Q: An arginine sits on one of this target's helices, a turn away from a tyrosine and a leucine. The target is a PadR family transcriptional regulator from a Gemmatimonadota bacterium: MGKYLLGEFEHLVLLTIIRLGDSAYGVSITNDLTAQTGKEVAQAATYLTLRRLEEKGWITGSAGEATAKRGGRVKRYYRITHAGLARVKESRDTLLSMWSGIGEQLS

The starting binder is a nanobody: QVQLQESGGGLVQAGGSLRLSCAVSGIWINHDRQYWYRQAPGKQRELVAIIVHTESAGYADSAKGRFTISRDNTKNTVYLQMDNLKPEDTAVYYCNADERKYKYWGQGTQVTVSS

Co-folded model of the target and the binder:
Amino acid sequence: MGKYLLGEFEHLVLLTIIRLGDSAYGVSITNDLTAQTGKEVAQAATYLTLRRLEEKGWITGSAGEATAKRGGRVKRYYRITHAGLARVKESRDTLLSMWSGIGEQLS
Amino acid sequence: QVQLQESGGGLVQAGGSLRLSCAVSGIWINHDRQYWYRQAPGKQRELVAIIVHTESAGYADSAKGRFTISRDNTKNTVYLQMDNLKPEDTAVYYCNADERKYKYWGQGTQVTVSS
């Protein structure tokens, strides 16, 4: 296990990318995060996190075509990598292990 | 053909301010995202700030409240205003821009903050 576990927001962003499949881009990811968590999520915070995840090799981004509707702007779609999926599973398994045996205390 | 040219670095006393500029040619900065990174001696390059096409900004924890990223689409230039500078901010600062499938980097500008 490395020095760094997934940050909470990193974990949520990765899960959102998995949930959205081929519809994962900055705006859709931010909207899904807001909907699923019930918390206000700034789009720039999402983009900052996406850049960091991409640098770690946990997601890949691909540019779609620029269109007149977007004023020449490019929509970038994200997919989780094998390495990113492994990190999510490791984080999930660690949390589940730590939850083990404390359910009664939380009831 | 695409060029990013940083400027505005230099030597400044702790508590002071600097404004970095990144003049971009060959692409339009309002089409995609731009970033500021920094790299201190012996350390990995780290992301400092992002500005997205809607001009919304995001910051690393080390920069929040002290740094402001902005851009001027007319001049095709990205800025980083750095206030209340600390010796820990000493680094080479790099501009980075996305354009479709490509990522472009500047050559960097040195910022040195003395105590």

How should I read what follows?

A: All structures and effects are computed, and none has been confirmed by experiment. Numbering is sequential along each chain rather than an antibody scheme. The starting nanobody, which has no reliable modelled pose, is the current lead.

Q: Is Asn30Ser + Lys103Asp predicted to strengthen or weaken binding?

A: To weaken it. The substitutions shorten a polar CDR1 side chain and reverse a CDR3 charge. Neither design docks convincingly, so contacts cannot say why.

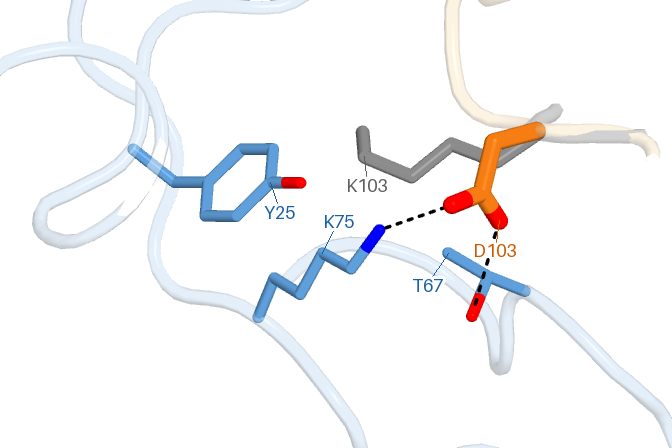
Lys103Asp near target Tyr25, Thr67 and Lys75, with the old binder laid onto the new pose; old side chains are gray, new ones orange and target residues blue. These views use one predicted model apiece and draw its polar contacts as dashes; the description keeps to bonds found in a majority of the models.

Q: Up, down or flat: predicted binding after Ser56Gln + Gly58Ala?

A: Up, and a credible pose appears. In CDR2, Gln56 rests against target Ala42 and Ala44 and hydrogen-bonds to the backbone of Gln43 and Ala44. The binder's Ala58 meets target Ala44 and Leu48. A longer amide and an added methyl plausibly suit this patch of exposed backbone and nonpolar side chains, though their shares are not separated. This becomes the current lead.

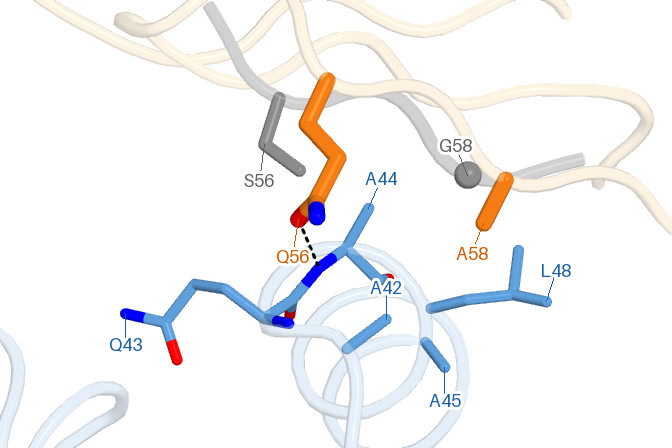
Ser56Gln + Gly58Ala beside target Ala42, Gln43, Ala44, Ala45 and Leu48.

Q: Can Arg100Tyr be regarded as beneficial?

A: No, it is predicted to be detrimental. This CDR3 arginine hydrogen-bonds to the backbone of target Gly72 and leans on Val74. Tyrosine keeps only the Val74 contact, so the missing bond is a likely cost.

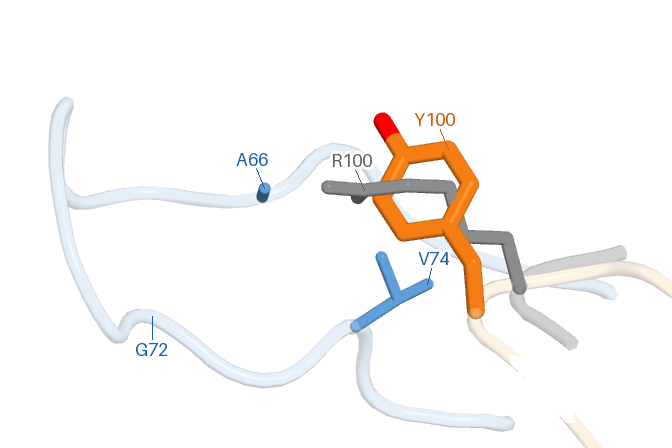
Arg100Tyr with target Ala66, Gly72 and Val74.

Q: Will the target be bound less tightly after Arg33Phe?

A: No, more tightly, according to the prediction. Both side chains lie against target Tyr47 from CDR1, but an uncharged aromatic ring may be the better partner. The gain comes although binder Arg100 loses its contact with target Val74. Phe33 joins the current lead.

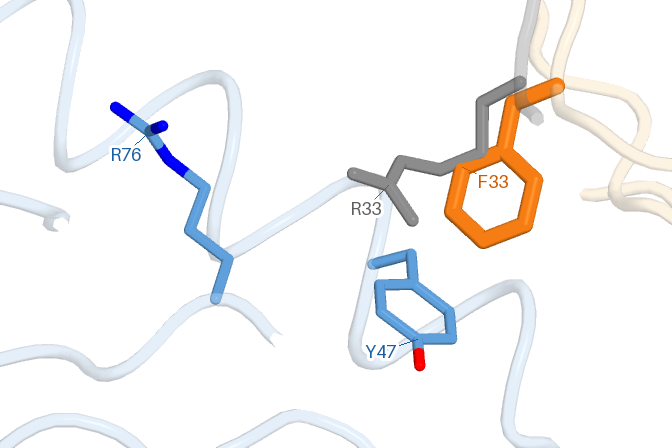
Arg33Phe with target Tyr47 and Arg76.

Q: Does Asp98Glu + Lys103Asp strengthen or weaken predicted binding?

A: It weakens it greatly. In the current lead, CDR3's Asp98 forms a salt bridge with target Arg51, while Lys103 sits near that same positive charge. Two acids might seem a good match, yet the candidate has no dependable pose, and the contacts do not reveal why.

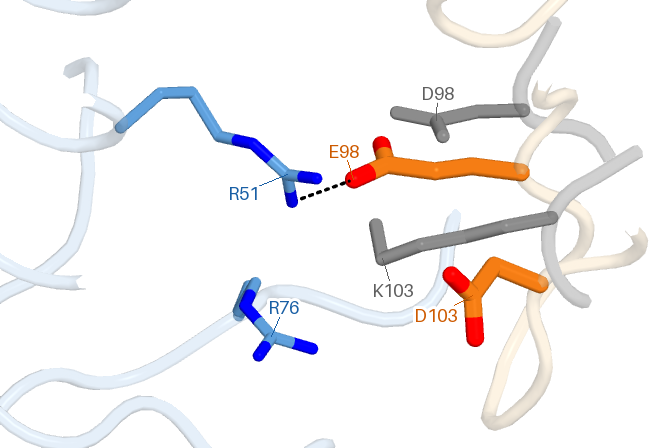
Asp98Glu + Lys103Asp with target Arg51 and Arg76.

Q: And Val52Ile + Asp98Glu: up, down or flat?

A: Up, in the prediction. In CDR2, isoleucine keeps valine's contacts with target Ala44 and Tyr47, and its extra carbon extends the reach to Gln43. Glu98 preserves the salt bridge to target Arg51, and the framework's Tyr37 now presses on that arginine too. Closer packing may be the reason, but neither substitution can be credited alone. Both enter the current lead.

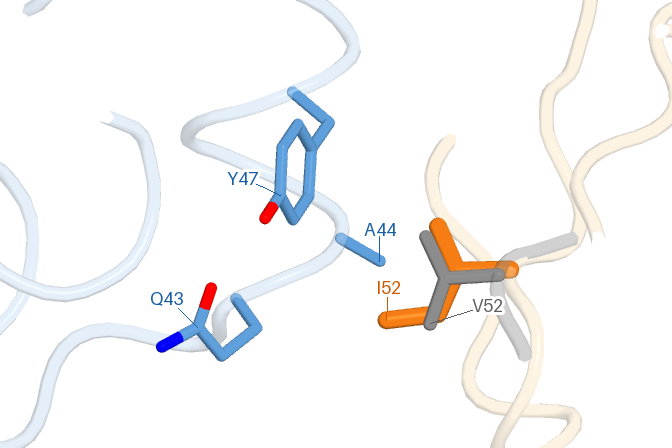
Val52Ile with target Gln43, Ala44 and Tyr47.

Q: Is Asp32Ala + Lys103Asp beneficial for engaging the target?

A: No, the modelled effect is harmful. Asp32 in CDR1 has no consistent contact, and alanine only grazes target Arg73. Asp103 replaces a like-charge encounter with a salt bridge to target Arg51. However, that arginine loses its hydrogen bond from binder Tyr35 and its packing with binder Tyr37.

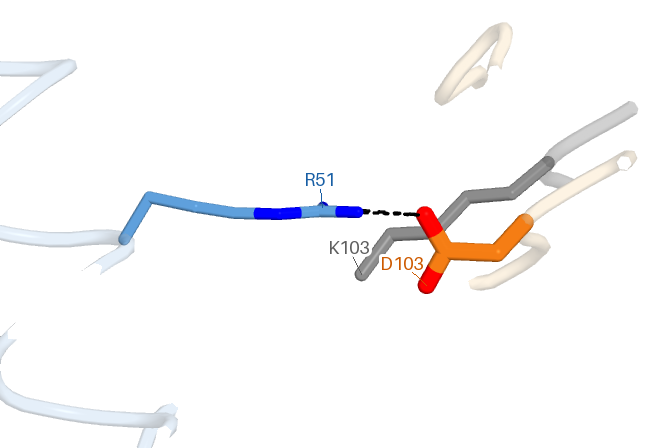
Lys103Asp with target Arg51.

Q: Does Asp32Ala alone loosen the hold?

A: Yes, a looser hold is predicted, so this substitution could account for the previous decline. Neither side chain touches the target steadily, and binder His53 actually gains packing on target Arg73. The contacts leave the loss unexplained.

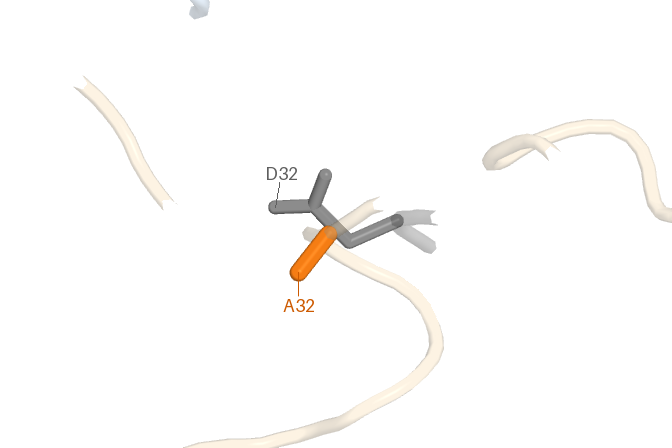
Asp32Ala, with no target residue close enough to draw.

Q: Should Ile52Asp + Arg100Gly strengthen or weaken binding?

A: It is predicted to weaken it sharply, leaving no trustworthy pose. Aspartate puts a charge where isoleucine nestles against target Gln43, Ala44 and Tyr47. Arg100 by now only brushes target Gly72, so position 52 is the likelier culprit, though glycine could also loosen CDR3.

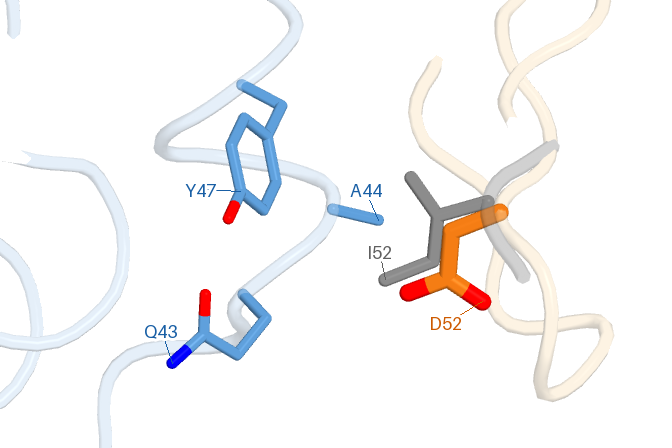
Ile52Asp laid onto the earlier pose, with target Gln43, Ala44 and Tyr47.

Q: Which way does predicted binding move with Lys103Asp by itself?

A: It stays about flat. Lysine packs against target Arg51 despite their shared charge, whereas aspartate makes a salt bridge. Again binder Tyr35 loses its hydrogen bond and Tyr37 its packing there, so gains and losses seem to cancel. The current lead keeps Lys103.

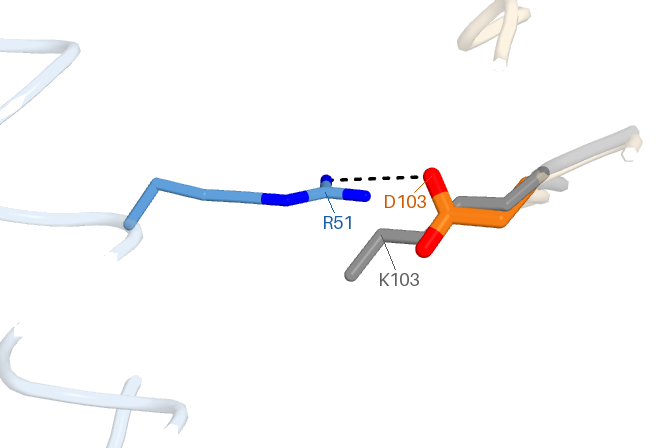
Lys103Asp beside target Arg51.

Q: Does Gln56Gly count as beneficial?

A: No, it is predicted to be highly detrimental, and the pose becomes uncertain. Glycine cannot supply glutamine's packing on target Ala42 and Ala44 or its side-chain hydrogen bonds to the Gln43 and Ala44 backbone. This suggests that Gln56 anchors CDR2, although added flexibility may also hurt.

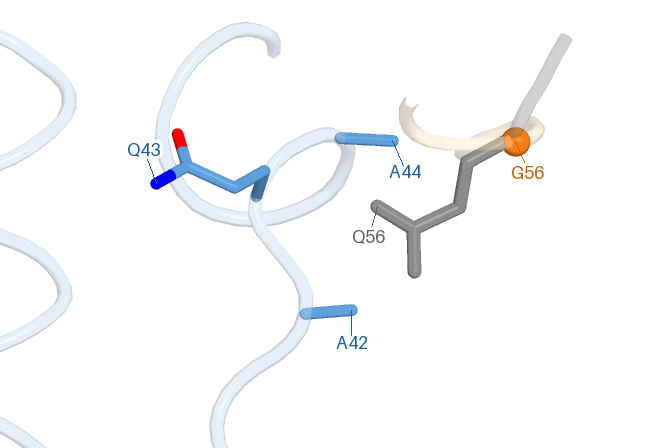
Gln56Gly laid onto the earlier pose, with target Ala42, Gln43 and Ala44.

Q: Is the target held less tightly after His53Thr?

A: Yes, far less tightly in the prediction, with no settled pose. This CDR2 histidine only skims target Arg73, too little to explain such a drop. A beta-branched threonine might reshape the loop between binder Ile52 and Gln56.

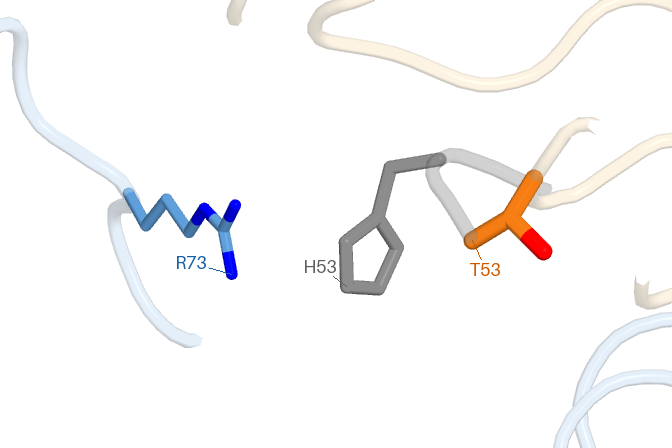
His53Thr laid onto the earlier pose, with target Arg73.

Q: Is Lys101Thr expected to strengthen or weaken binding?

A: Neither; predicted binding stays about the same. This CDR3 lysine has no lasting contact. Threonine lightly touches target Ala63, and binder Arg100 regains target Val74, but these contacts appear to add little. The current lead stands.

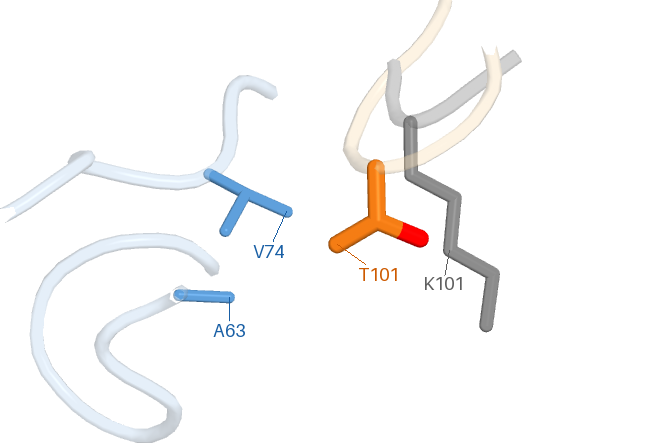
Lys101Thr with target Ala63 and Val74.

Q: Up, down or flat for His53Thr + Lys101Thr together?

A: Far down, as modelled, and again without a credible pose. The result resembles His53Thr alone, so the loss probably comes from replacing that histidine, with Thr101 offering no rescue.

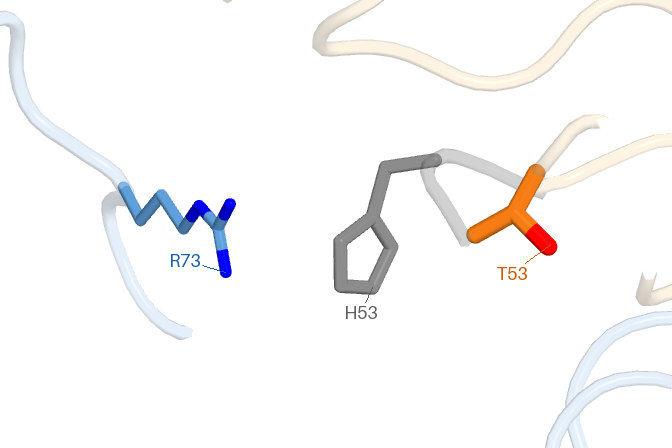
His53Thr laid onto the earlier pose, with target Arg73.

Q: Can Ile50Leu + Ile52Leu be considered helpful?

A: No, the predicted harm is large. In CDR2, Leu50 keeps target Tyr47 and Leu48 and adds Ala44, while Leu52 retains Gln43, Ala44 and Tyr47. Elsewhere, binder Gln56 slips off target Ala42, and binder Lys103 stops packing on target Arg51. Moving the side-chain branch points may shift the fit, though these contact changes look modest for so large a loss.

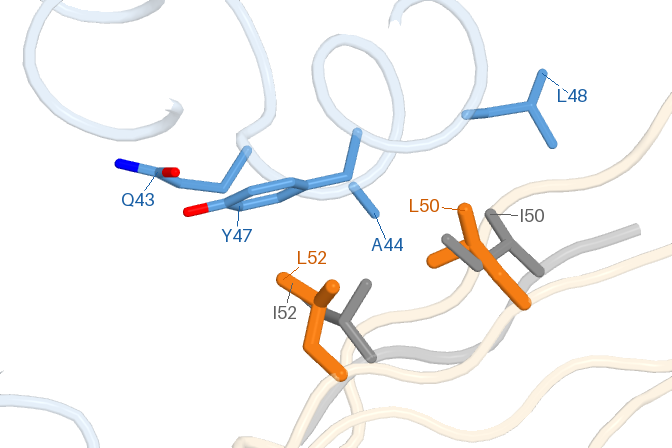
Ile50Leu + Ile52Leu with target Gln43, Ala44, Tyr47 and Leu48.

Q: Will binding be less tight after Tyr35Phe + Ile52Phe?

A: Yes, much less tight by prediction, and the docking is no longer reliable. CDR1's Tyr35 packs against target Arg51 and hydrogen-bonds to it, using a hydroxyl that phenylalanine lacks. A ring at binder position 52 may also crowd target Gln43, Ala44 and Tyr47. Either could be responsible.

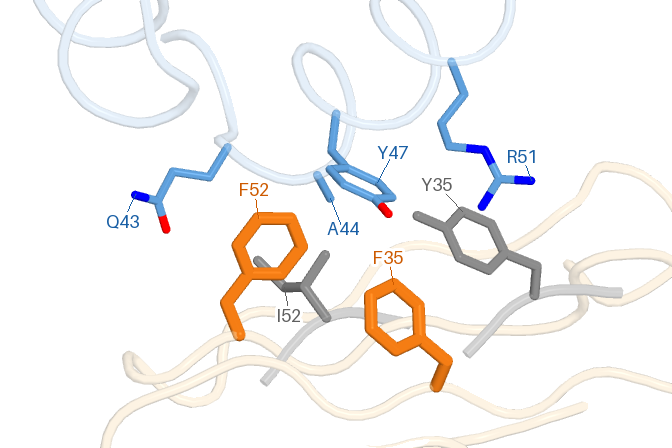
Tyr35Phe + Ile52Phe with target Gln43, Ala44, Tyr47 and Arg51.

Q: Which design is best overall?

A: The one carrying Arg33Phe + Val52Ile + Ser56Gln + Gly58Ala + Asp98Glu. It is predicted to bind far better than the start, with moderate confidence in its interface. Its sequence is: QVQLQESGGGLVQAGGSLRLSCAVSGIWINHDFQYWYRQAPGKQRELVAIIIHTEQAAYADSAKGRFTISRDNTKNTVYLQMDNLKPEDTAVYYCNAEERKYKYWGQGTQVTVSS

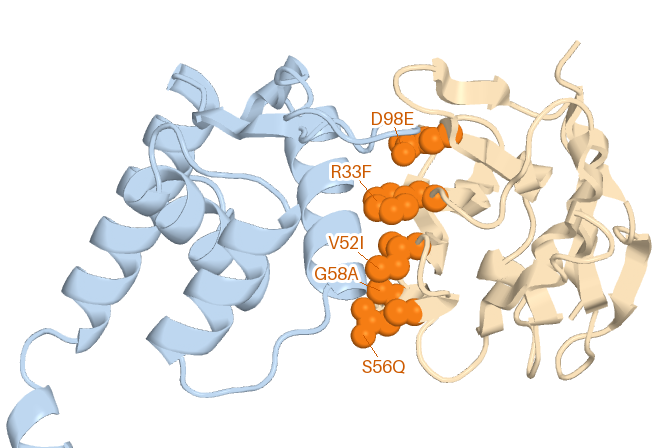
The final complex, with the target pale blue, the binder pale orange and side chains that differ from the start as orange spheres.

Q: What does this target want from a binder?

A: The predictions favor covering the nonpolar patch at target Ala44, Tyr47 and Leu48 with a ring at binder position 33, isoleucines at 50 and 52, a small alanine at 58 and the framework's Leu47. At the patch's edge, they favor binder Gln56, whose amide reaches the target backbone.

Target Arg51 is best met by a network: an acid at binder position 98 and hydrogen bonds from binder Tyr35, Tyr37 and Asn96, with Tyr37 also bonding to target Glu55. A further acid at binder position 103 brings no predicted gain.

On the binder, the predictions argue against removing the Gln56 side chain, placing tyrosine at 100, or swapping Asp32 for alanine or His53 for threonine, however little those two residues touch. Aspartate, leucine and phenylalanine at 52 also look risky, though each appears only alongside another substitution.